# A nanobody against a DUF4394 domain-containing protein

The target is a DUF4394 domain-containing protein from Planctomycetia, and the sequence shown may cover just one domain.

Target sequence: MATLTVQTSTFAGLNHTSAAASTADNFANDGRTFLLFTNANASARTLTIAANATSRPGFGSIATPATVVTLPGSATNGGLAVVGPFPTERFNDITTGRVSYTLDVATGMTVAAVKLASYL

Starting nanobody (VHH): EVQLVESGGGLVQAGGSLRLSCAASGSISNLQLIGWYRQAPGKQRVVVASIDADDTPDYSNSVKGRFTISRDNAKNTVYLQMNSLKPEDTAVYYCWLLLLDLRQYWGQGTQVTVSS

Structure prediction before any mutation:
Amino acid sequence: MATLTVQTSTFAGLNHTSAAASTADNFANDGRTFLLFTNANASARTLTIAANATSRPGFGSIATPATVVTLPGSATNGGLAVVGPFPTERFNDITTGRVSYTLDVATGMTVAAVKLASYL
Amino acid sequence: EVQLVESGGGLVQAGGSLRLSCAASGSISNLQLIGWYRQAPGKQRVVVASIDADDTPDYSNSVKGRFTISRDNAKNTVYLQMNSLKPEDTAVYYCWLLLLDLRQYWGQGTQVTVSS
């Protein structure tokens, strides 16, 4: 599992950096964070973003469903996708405060984590 | 540094077959993908097929079932077997390689022309 560095975008711009994705990555999230993916493969890939689990006494686990996103192949506008932002209450791991995701196939996938600056 | 040299292009009748070869030379470490793009006149260069370091292939929908990508690791060569060729397959075909550090390498291209 790789830990992504979250880069901050401002109105002055961000020349972001990307890295080869892993099959399981995580990132810090303050509710203003999104992911930039590039898919160099011809086929689409499946991104699955974990949600935190909930349970109630006497009912067992009442899991919030994972979020499944299709990342298009490179023939669709160069395989570019933006995913996010991520509401913290749904997506942040209770212990770490981070968001975790998996890819069905990480080969040919590039990712960057970017957040929006807060001006208020 | 990696160098890619394509061969095997040419003129063929619709329904015919061609086999493209790409010889890779130089220091290849941490291979992510190697494969083929094509560019038809007046169009953008688009992916045709790729194969990863574990020899798992991937194909665009327009060529699935007709094209087969393969590698000969002993010769550092990737092949594209193109069967049931159609006039719309006419393009310059480029060998392409992607490393884990995101460096990309391109061949010079080889012309494939499919006549009616």

The site consists mostly of small residues in loops, around target S18–A20, A40–S43, S74 and A106–G108, with R45, M109 and T110 contributed by strands. Numbering is sequential along each chain and follows no antibody scheme.

All structures and binding effects described here are computed, not measured. Each design is compared with the reference, the best design so far, which is initially the starting nanobody.

## 1. D58I

Binder D58, in CDR2, becomes isoleucine. The aspartate rests against target A42 and S43, hydrogen-bonds to their backbone and the S43 side chain, and forms a salt bridge with R45.

Predicted binding is far weaker, and D58 stays. The mutant cannot be placed reliably, probably because a hydrocarbon side chain supplies neither hydrogen bonds nor charge.

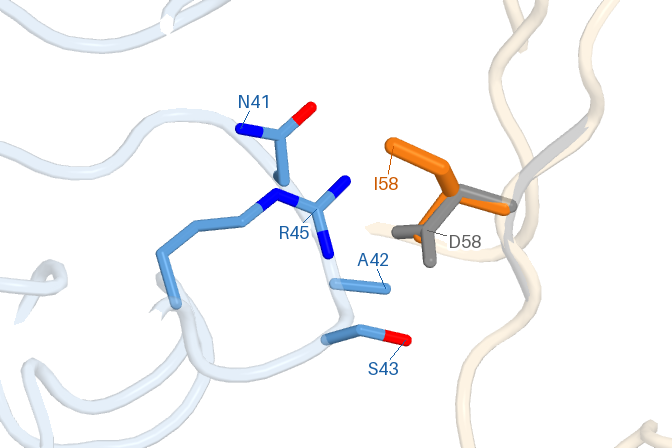
D58I overlaid on the reference pose, with the old side chain gray, the new one orange, and target N41, A42, S43 and R45 blue. The close-ups each come from a single predicted structure, whose polar contacts are dashed; the text goes by what most predictions agree on, which may be fewer bonds.

## 2. L102N

In the binder's CDR3, L102 lies against target S18, A19, A20 and T110. This design substitutes asparagine.

It scores far below the reference and is set aside. Its pose is uncertain, but a shorter, polar amide plausibly makes a poor partner for alanine and threonine methyl groups.

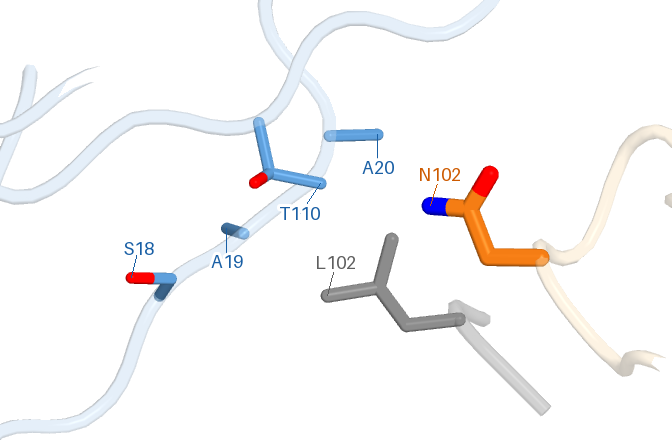
L102N beside target S18, A19, A20 and T110.

## 3. L98P

Proline replaces binder L98, a CDR3 residue that only grazes target A40 and G108.

The result is a much poorer predicted binder with no dependable pose, so leucine remains. With little direct contact to lose, the cost may lie in proline's restricted backbone and missing amide hydrogen, which could distort CDR3.

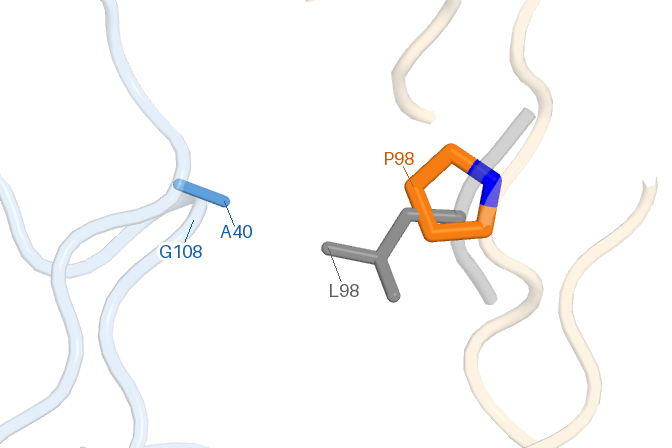
L98P overlaid on the reference pose, near target A40 and G108.

## 4. L33T

Binder L33, in CDR1, sits against target T107 and G108 and is mutated to threonine.

Predicted binding weakens sharply, and the mutation is dropped. The new contacts are unresolved. Glycine leaves the target backbone open to close approach, and threonine may be too short to cover it as leucine does.

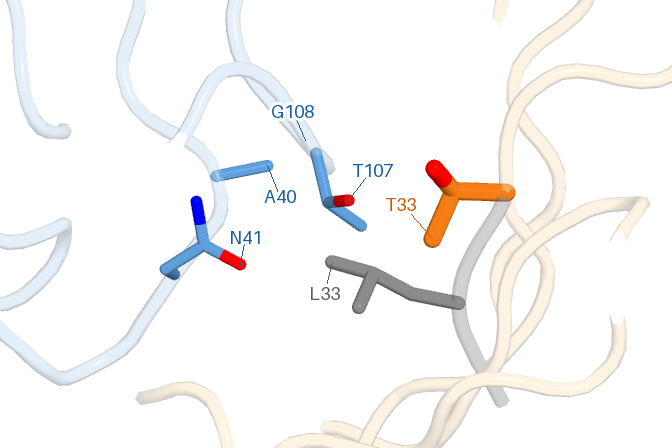
L33T with target A40, N41, T107 and G108.

## 5. L102Q

Glutamine takes the place of binder L102, over target S18–A20 and T110.

This design falls far below the reference, which stands, and no clear binding mode emerges. Glutamine reaches farther than asparagine yet also fares badly, suggesting that polarity is more of a problem here than length.

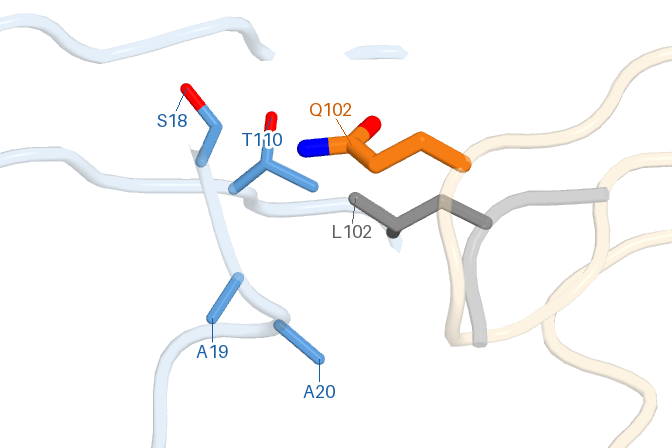
L102Q near target S18, A19, A20 and T110.

## 6. D58E

Glutamate keeps the charge of binder D58 while lengthening the side chain that bonds with target A42, S43 and R45.

The mutant is a far poorer predicted binder, and aspartate is retained. Although the geometry is uncertain, charge alone appears insufficient: an extra methylene probably moves the carboxylate out of register with its hydrogen-bond partners.

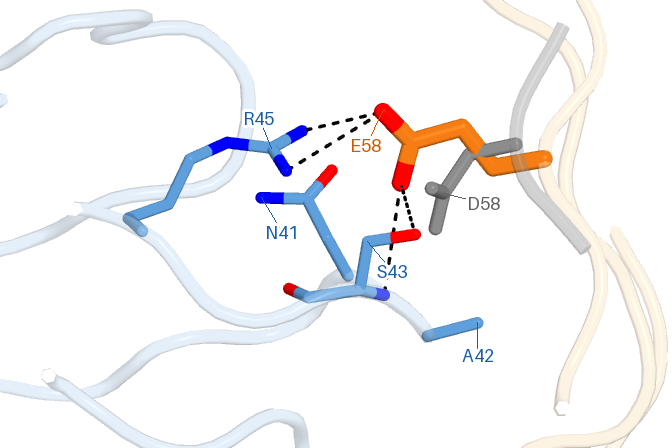
D58E beside target N41, A42, S43 and R45.

## 7. L102I

Binder L102, in contact with target S18–A20 and T110, is exchanged for its isomer isoleucine.

Predicted binding is about the same, and the reference keeps leucine. Isoleucine meets the same target residues. The patch seems to accept either branching pattern in a nonpolar side chain of this size.

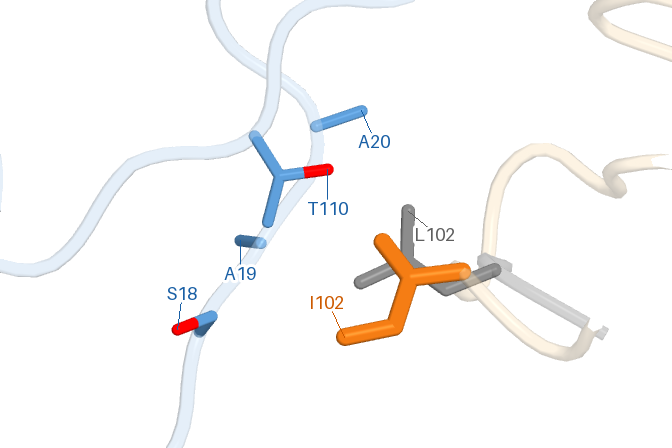
L102I with target S18, A19, A20 and T110.

## 8. D52E

Binder D52, in CDR2, makes only glancing contact with target T107. Here it becomes glutamate.

The design scores far below the reference and is discarded. It has no reliable pose, and the slight original contact does not explain so large a loss.

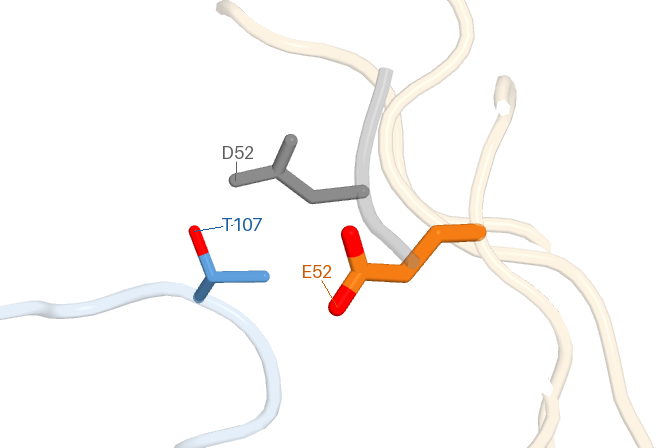
D52E near target T107.

## 9. D52W

The same binder aspartate, at the edge of target T107, is changed to tryptophan.

Predicted binding is much weaker, so D52 stays. The mutant's placement is unclear. Both replacements are larger than aspartate, which may indicate limited room or a role for D52 in shaping CDR2.

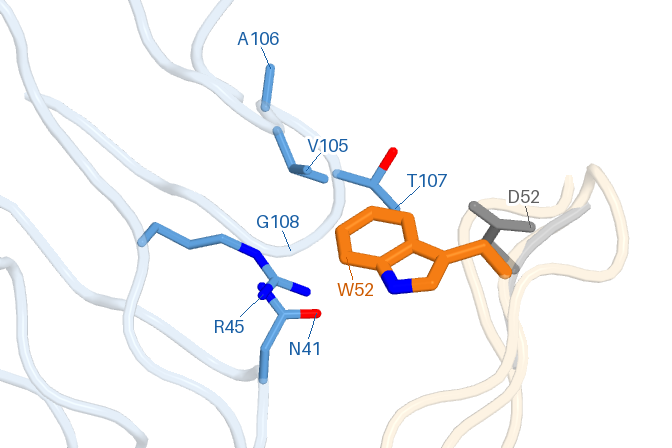
D52W overlaid on the reference pose, among target N41, R45 and V105–G108.

## 10. Q32R

Binder Q32, in CDR1, hydrogen-bonds to the backbone of target G108. Arginine replaces it.

This makes a much poorer predicted binder, and the reference is unchanged. No trustworthy pose shows whether the bond survives. Arginine can donate hydrogen bonds, but its charge may be costly to bury against this uncharged patch.

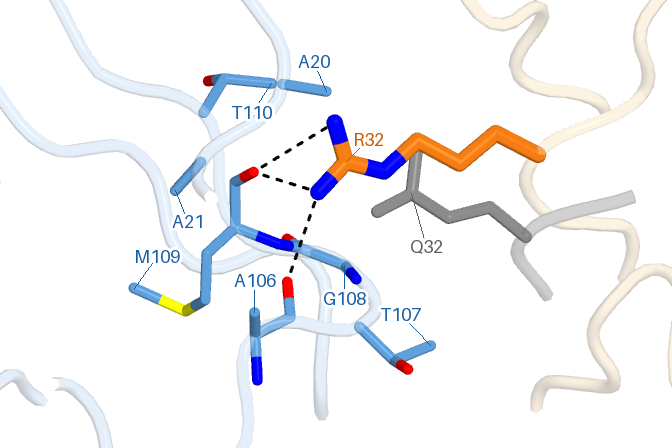
Q32R near target A20, A21 and A106–T110.

## 11. L98T

Threonine is substituted for binder L98, which lightly brushes target A40 and G108.

The design ranks far below the reference and is not kept. Its contacts cannot be assigned. Threonine and proline are both smaller than leucine, so lost bulk, perhaps needed to support neighboring binder residues, could account for both results.

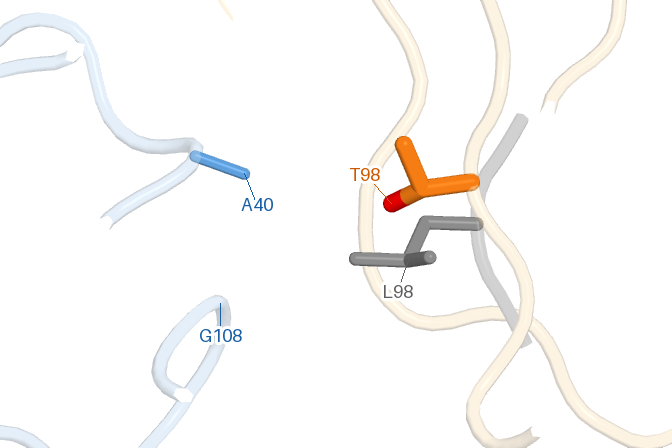
L98T beside target A40 and G108.

## 12. Q32W

Tryptophan replaces binder Q32, removing the amide that bonds to the backbone of target G108.

Predicted binding is stronger, and this design becomes the reference. W32 lies against target A20, T107, G108 and M109, while binder L33 loses contact with G108 and binder L102 with A20. A broad, flat ring likely covers these small residues and their backbone well enough to outweigh the lost interactions.

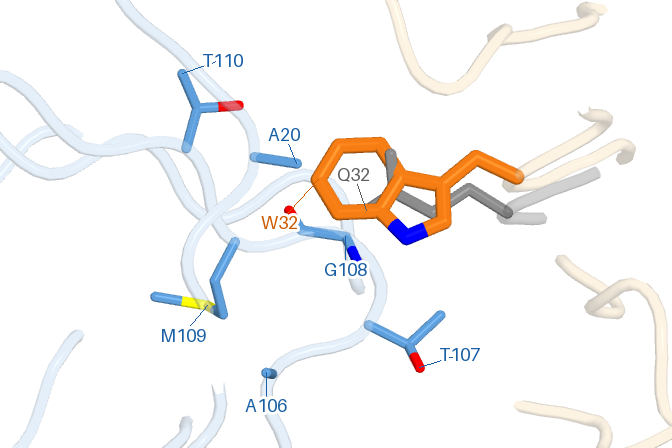
Q32W with target A20 and A106–T110.

## 13. L102Y

With W32 present, binder L102 contacts target S18 and T110. It is now mutated to tyrosine.

The mutant scores far below the new reference, and leucine stays. No pose is well defined. The ring may be too bulky or its hydroxyl poorly accommodated, consistent with a preference for medium-sized aliphatic residues.

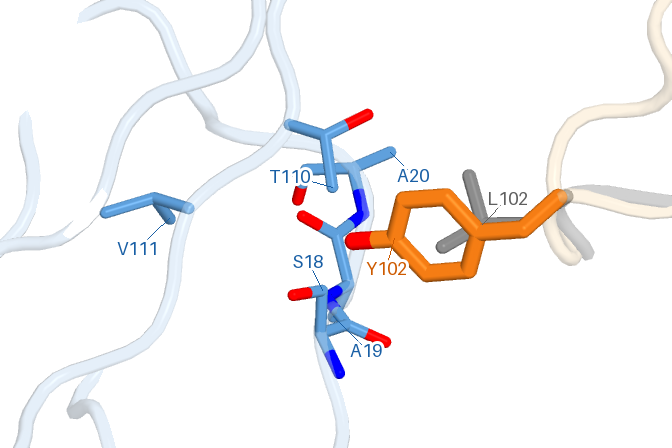
L102Y overlaid on the reference pose, near target S18–A20, T110 and V111.

## 14. W32Y

Binder W32, which spans target A20 and T107–M109, is exchanged for tyrosine.

Predicted binding is far weaker, leaving tryptophan in place. The complex is too uncertain to interpret, but aromatic character alone seems insufficient. Tyrosine's smaller ring may fail to bridge the same surface.

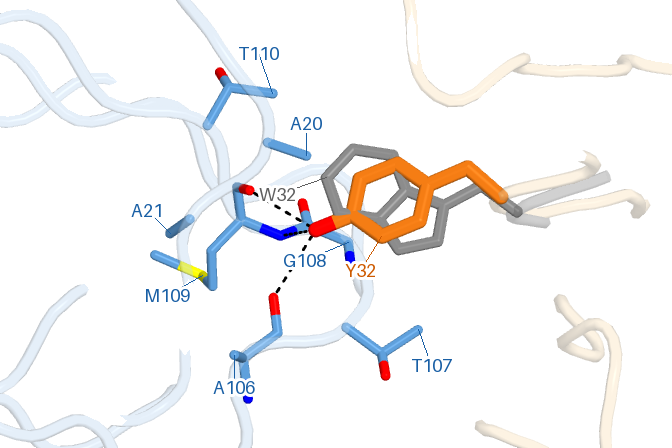
W32Y beside target A20, A21 and A106–T110.

## 15. L98Y

Binder L98, which in the reference just reaches target A40, becomes tyrosine.

The design is a better predicted binder and takes over as the reference, carrying Y98 alongside W32. Y98 settles against A40, and binder W32 gains contact with target T110. The larger side chain probably fills space that leucine leaves open and may help seat the tryptophan.

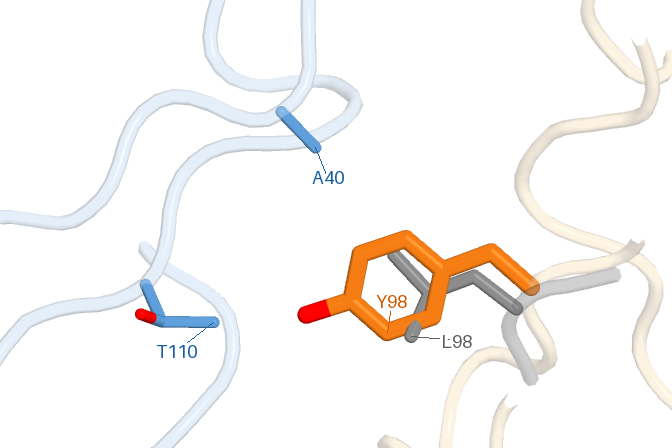
L98Y with target A40 and T110.

## 16. W32Q

Binder W32, now touching target A20 and T107–T110, reverts to glutamine while Y98 remains.

The reversion scores far below the reference, so W32 is kept. Q32 again hydrogen-bonds to the G108 backbone. Binder L33 gains contact with target A40 and G108, and binder D58 closes against A42 but loses its salt bridge with R45. Tryptophan thus appears important even with Y98 present, perhaps both for covering surface and for orienting the nanobody.

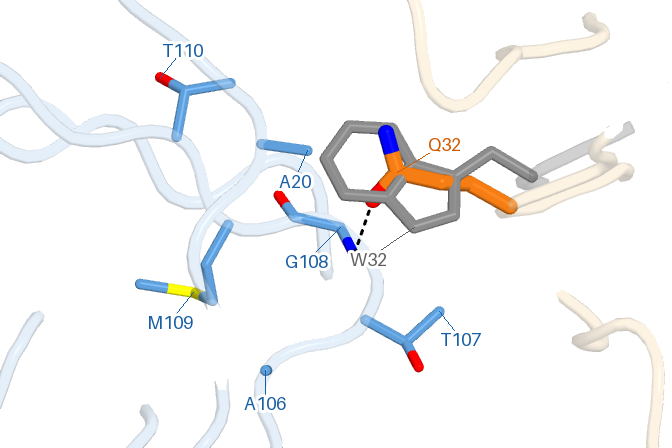
W32Q near target A20 and A106–T110.

## The final design and what the target favors

The best overall is design 15, which carries Q32W and L98Y and has far stronger predicted binding than the starting nanobody. Its interface is modelled with confidence.

Final sequence: EVQLVESGGGLVQAGGSLRLSCAASGSISNLWLIGWYRQAPGKQRVVVASIDADDTPDYSNSVKGRFTISRDNAKNTVYLQMNSLKPEDTAVYYCWLYLLDLRQYWGQGTQVTVSS

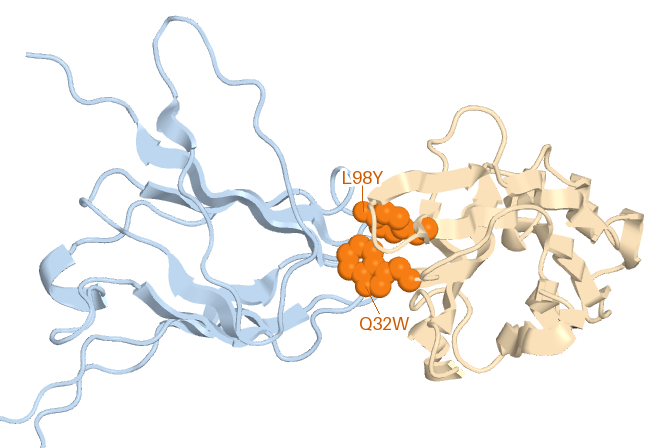
The final complex, with the target pale blue, the binder pale orange, and the mutated side chains W32 and Y98 as orange spheres.

The predictions favor large binder rings over the target's small residues: tryptophan at 32 across A20 and T107–T110, and tyrosine at 98 against A40. They also favor aspartate at 58, whose length and charge appear matched to target A42, S43 and R45.

Around these, leucine suits binder position 33, on target T107, and position 102, on T110, where isoleucine does about as well in the starting background. Aspartate is preferred at 52 despite its slight contact. Binder V47 and W96 touch target A42 and A40, respectively, but remain untested.

The predictions disfavor amides or tyrosine at 102, threonine at 33, smaller residues at 98 and larger ones at 52. At 58, both isoleucine and glutamate fall short, as do glutamine, arginine and tyrosine at 32. Keeping a residue's charge or aromatic character does not appear to be enough on this surface unless its size and shape also fit.